# Antibody mutations against a Novosphingobium head-tail adaptor

This site on the head-tail adaptor of an unclassified Novosphingobium posed a mixed chemical problem. Its strands and loops placed arginines and glutamates beside valine, isoleucine and proline, so a binder had to cover nonpolar surface without stranding the neighbouring charges away from water or a partner.

Target sequence: MIAGRLTMRAAIERNEATGSDAWNAPAAPVFVSIGEPVACFIWSEKAADLVDGGKNAETETYRALFALAAPIQPRDVITTVKNRAGVEVLPGRIEIMGPIQRKHTHLECNLRRIS

Starting antibody Fv: VH: EVQLVESGGGLVQPKGSLKLSCAASGFTFSKYYMNWVRQAPGKGLEWVARISSKVVNYATYYADSVKDRFTISRDDSQSMLYLQMNNLKTEDTAMYYCVRGRGTSPSRADPDDVEYWGQGTLVTVSA VL: DIQMTQSTSSLSASLGDRVTISCRASQDVFALLNWYQQKPDGTVKVLIYYANELASGVPSRFSGSGSGTDYSLTISNLEQEDIATYFCQQSDGIDKTFGGGTKLEIK

All structures and binding changes described here were computed, and none was observed experimentally. Residues are numbered sequentially along each chain, without an antibody numbering scheme. Each trial was compared with the parent, the best design up to that point.

## Trial 1: light-chain aspartate 92 to tyrosine and lysine 96 to serine

Predicted affinity fell sharply with this pair of CDR-L3 mutations. In the parent, light-chain Asp92 and Lys96 formed salt bridges with target Arg9 and Glu36, respectively. The variant could not be placed reliably on the target. Removing two complementary charges was a plausible cause, although their shares could not be separated. The starting design remained the parent.

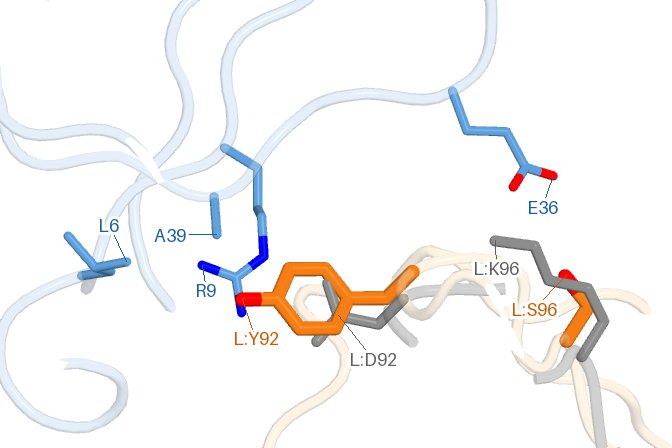
Light-chain aspartate 92 to tyrosine and lysine 96 to serine, overlaid on the parent's pose, with old side chains gray, new ones orange and target Leu6, Arg9, Glu36 and Ala39 blue. Throughout, dashed lines are the polar contacts of just the one model drawn; a bond that most other predictions lack is treated as absent in the text.

## Trial 2: heavy-chain glycine 103 to phenylalanine

This CDR-H3 mutation was predicted to be harmless but of no clear benefit, and was not kept. The glycine had made no consistent contact, whereas phenylalanine lay against target Val32 and formed a backbone hydrogen bond with Ser33. The pose shifted, bringing heavy-chain Ser105 to target Glu13 but breaking the contacts of heavy-chain Thr104 with target Val32 and light-chain Lys96 with target Glu36. Gains and losses apparently cancelled.

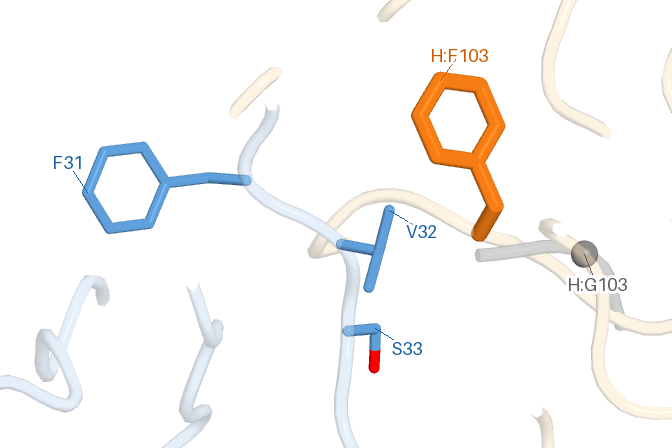
Heavy-chain glycine 103 to phenylalanine, with target Phe31, Val32 and Ser33.

## Trial 3: heavy-chain tyrosine 33 to phenylalanine

Removing this CDR-H1 hydroxyl raised predicted affinity. Tyrosine had only grazed target Gly35 and Glu36, while phenylalanine settled against Ile34 and Gly35, a patch that probably suited a wholly nonpolar ring. Heavy-chain Arg50 and light-chain Lys96 both lost their salt bridges to target Glu36, suggesting that those pairs were dispensable. This variant became the parent.

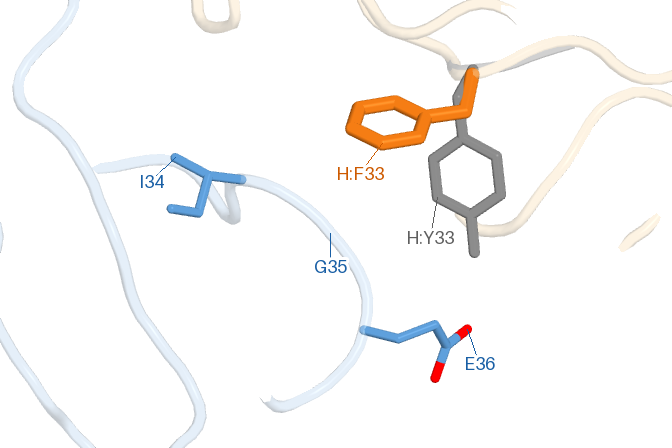
Heavy-chain tyrosine 33 to phenylalanine, with target Ile34, Gly35 and Glu36.

## Trial 4: light-chain phenylalanine 30 to glutamine

Glutamine at this CDR-L1 position was predicted to be very harmful and was discarded. The phenylalanine had rested on target Thr7, Arg9 and Arg84, and no dependable pose emerged without it. Arginine offers an aromatic ring both a flat guanidinium group and a hydrocarbon stem, surfaces that a flexible amide would probably cover less well.

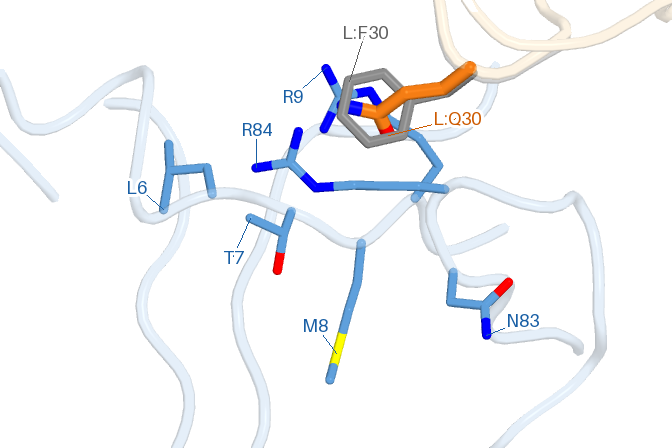
Light-chain phenylalanine 30 to glutamine, overlaid on the parent's pose near target Thr7, Arg9 and Arg84.

## Trial 5: light-chain phenylalanine 30 to isoleucine and serine 91 to glycine

Together these mutations caused a large drop in predicted affinity, and neither was retained. They removed the ring lying on target Thr7, Arg9 and Arg84 and a serine that brushed target Glu36. The new pose was uncertain. Branched isoleucine may have been a poor substitute for a flat ring, but glycine could also have loosened CDR-L3.

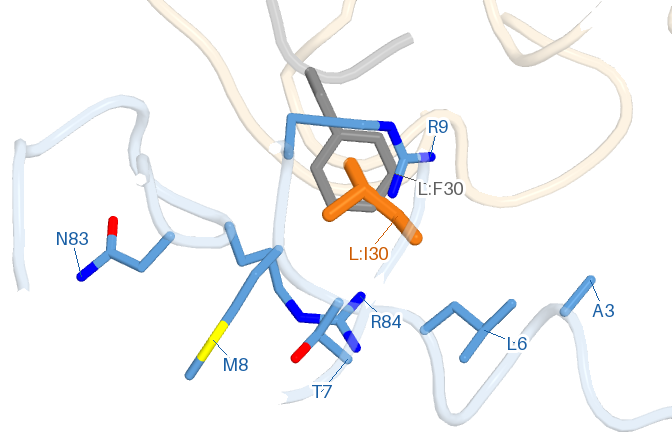
Light-chain phenylalanine 30 to isoleucine, with target residues including Thr7, Arg9 and Arg84.

## Trial 6: heavy-chain valine 56 to phenylalanine

Enlarging this CDR-H2 residue lowered predicted affinity steeply. Valine had fitted against target Ile34 and Pro71, while the variant yielded no trustworthy arrangement. Since both side chains are nonpolar, the ring's size or shape was the likely difficulty. Valine stayed.

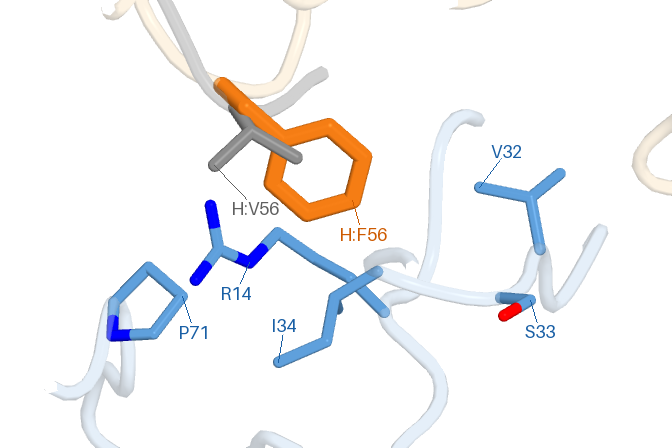
Heavy-chain valine 56 to phenylalanine, with target residues including Ile34 and Pro71.

## Trial 7: heavy-chain valine 55 to asparagine

This mutation was predicted to be severely harmful and was dropped. Valine had contacted target Arg14, Glu16 and Val32, with its backbone hydrogen-bonded to Arg14. Asparagine's contacts could not be established. Its similar size pointed to polarity as a possible cause, because burying an unpaired amide is costly, though a change in loop shape was also possible.

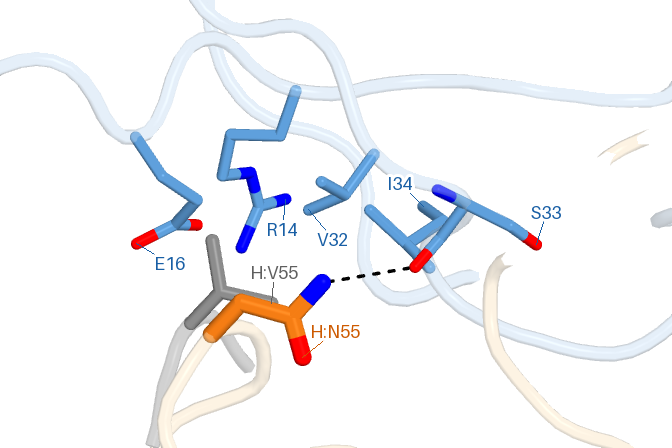
Heavy-chain valine 55 to asparagine, with target residues including Arg14, Glu16 and Val32.

## Trial 8: heavy-chain phenylalanine 33 to leucine and arginine 102 to leucine

Predicted affinity fell with the two leucines, leaving the parent unchanged. Heavy-chain Leu33 only skimmed target Gly35, where phenylalanine had covered both Ile34 and Gly35. Heavy-chain Leu102 made marginal contact with target Gly35 and Glu36, replacing an arginine with no stable partner on the target. The lost ring packing offered the simplest explanation, but neither mutation was tested alone.

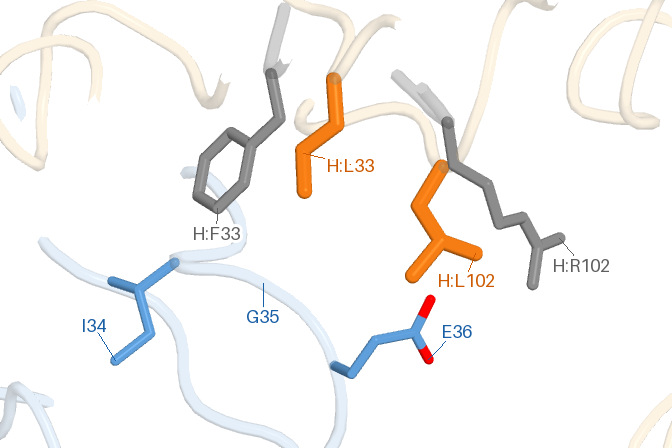
Heavy-chain phenylalanine 33 to leucine and arginine 102 to leucine, with target Ile34, Gly35 and Glu36.

## Trial 9: heavy-chain valine 56 to phenylalanine and light-chain phenylalanine 30 to tyrosine

The combination sent predicted affinity far below the parent's and was set aside. It altered both the valine against target Ile34 and Pro71 and the ring against target Thr7, Arg9 and Arg84, leaving the pose unresolved. Because the heavy-chain mutation had been very damaging alone, the effect of tyrosine remained unknown.

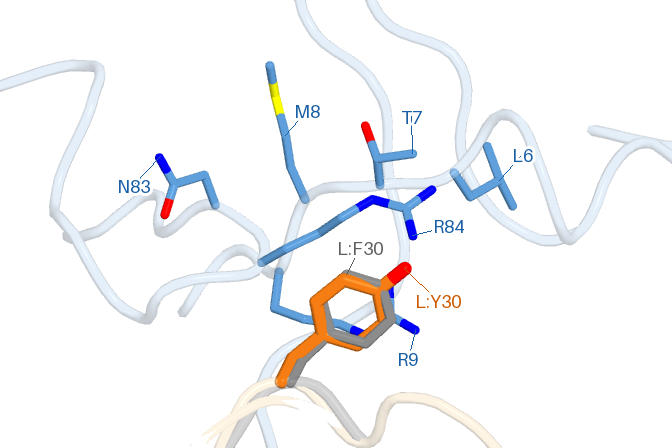
Light-chain phenylalanine 30 to tyrosine, overlaid on the parent's pose near target Thr7, Arg9 and Arg84.

## Trial 10: light-chain aspartate 92 to serine

A large fall in predicted affinity followed this single mutation, so aspartate was retained. Neutral serine could not reproduce the salt bridge with target Arg9, and the variant had no convincing placement. Unlike the first trial, this one isolated the position and suggested that its negative charge mattered.

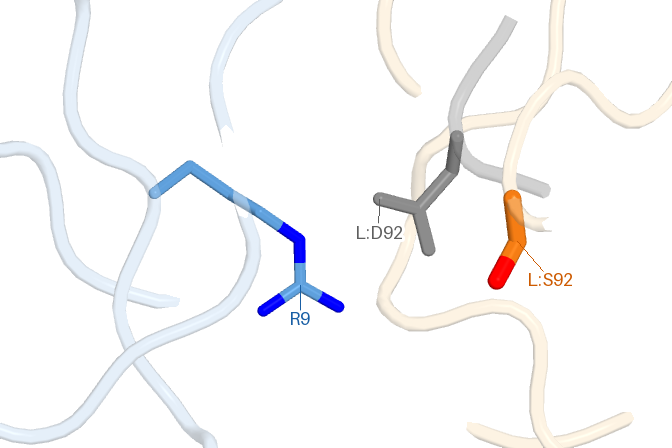
Light-chain aspartate 92 to serine, with target Arg9.

## Trial 11: heavy-chain threonine 104 to tyrosine and light-chain alanine 31 to valine

These mutations were jointly predicted to be helpful, and both entered the parent. Heavy-chain Tyr104 preserved threonine's contact with target Val32 and its backbone hydrogen bond with target Ser33, while adding packing against that serine. Light-chain Val31 reached target Gly86, whereas alanine had made no lasting contact. Light-chain Tyr50 also gained a hydrogen bond to target Glu36. Broader coverage probably helped, but neither mutation could be credited individually.

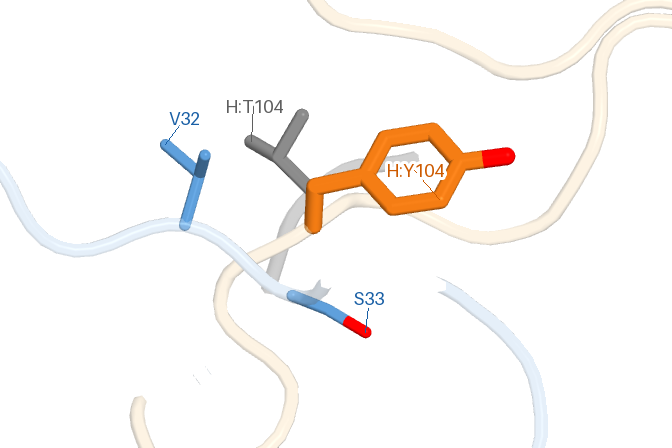
Heavy-chain threonine 104 to tyrosine, with target Val32 and Ser33.

## Trial 12: heavy-chain lysine 31 to arginine

Predicted affinity rose with this CDR-H1 mutation, which was carried forward. Lysine had lain against target Glu16 and formed a salt bridge with it. Arginine maintained both interactions and also reached target Val32, so its longer, broader side chain appeared to add packing without sacrificing the charge pair.

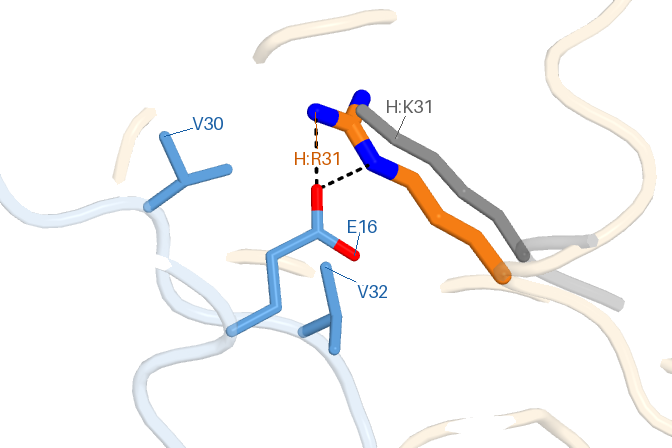
Heavy-chain lysine 31 to arginine, with target Glu16, Val30 and Val32.

## Trial 13: light-chain aspartate 92 to glutamate

Lengthening this acid left predicted affinity essentially unchanged, and the parent kept aspartate. Glutamate preserved the salt bridge with target Arg9, while light-chain Ser67 gained contact with target Ala85. Set beside the serine result, this implied that charge mattered more here than exact length.

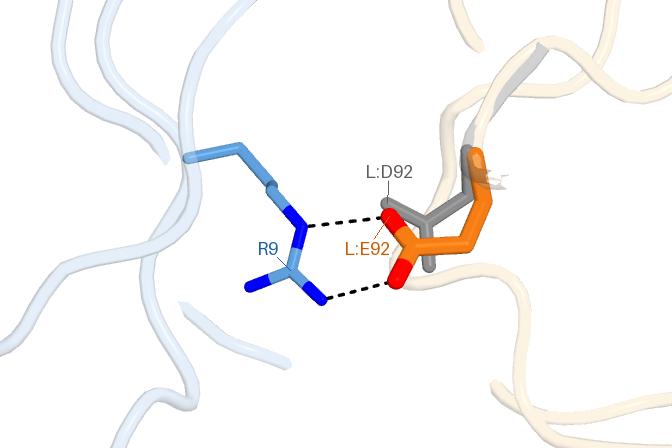
Light-chain aspartate 92 to glutamate, with target Arg9.

## Trial 14: heavy-chain asparagine 57 to serine

Serine was predicted to be neutral and was not adopted. Neither residue engaged the target consistently, which probably explained why this position tolerated a mutation when the two preceding valines had not.

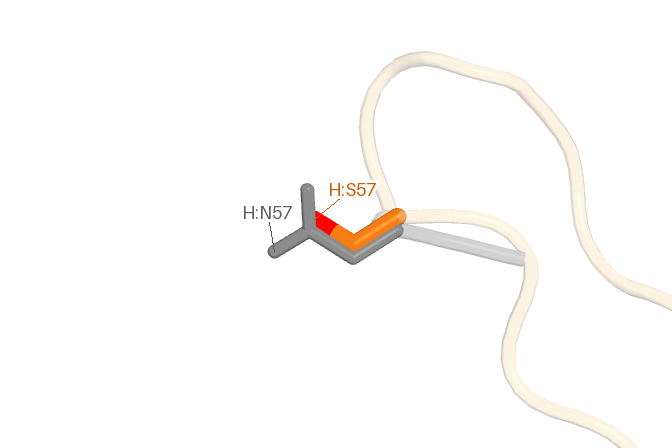
Heavy-chain asparagine 57 to serine, with no target residue near enough to show.

## The resulting design

The best design came from trial 12, with predicted affinity far above the start and a confidently modelled interface. It carried heavy-chain lysine 31 to arginine, tyrosine 33 to phenylalanine and threonine 104 to tyrosine, plus light-chain alanine 31 to valine.

Final sequence: VH: EVQLVESGGGLVQPKGSLKLSCAASGFTFSRYFMNWVRQAPGKGLEWVARISSKVVNYATYYADSVKDRFTISRDDSQSMLYLQMNNLKTEDTAMYYCVRGRGYSPSRADPDDVEYWGQGTLVTVSA VL: DIQMTQSTSSLSASLGDRVTISCRASQDVFVLLNWYQQKPDGTVKVLIYYANELASGVPSRFSGSGSGTDYSLTISNLEQEDIATYFCQQSDGIDKTFGGGTKLEIK

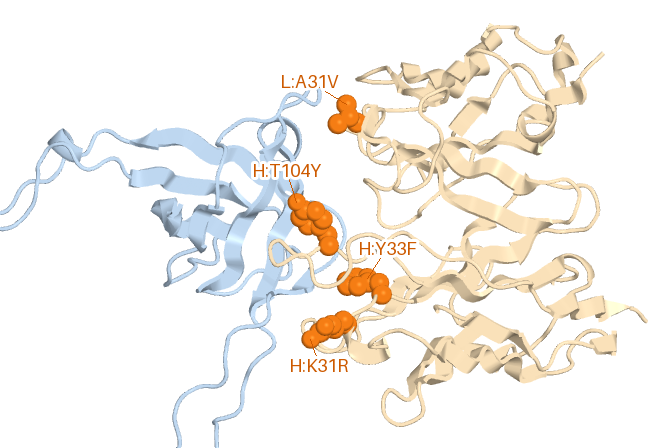
The final complex, with the target pale blue, the binder pale orange and side chains that differ from the start as orange spheres.

## What the predictions favored

On the heavy chain, the predictions favored compact nonpolar residues at 55 and 56, against target Val32, Ile34 and Pro71, and phenylalanine at 33, over target Ile34 and Gly35. Arginine at 31 suited target Glu16 and Val32 together. Position 104 supplied a backbone hydrogen bond to target Ser33. Tyrosine there was favored only as part of a pair with light-chain Val31, and its packing was not evident in the final model.

On the light chain, they favored phenylalanine at 30, against target Arg9 and Arg84, and either acid at 92, paired with Arg9. Salt bridges to target Glu36 appeared expendable, and the final model met that residue with hydrogen bonds from light-chain Tyr50 and Ser91. The predictions argued against neutralizing light-chain 92, placing a polar amide at light-chain 30 or heavy-chain 55, and introducing a bulky ring at heavy-chain 56.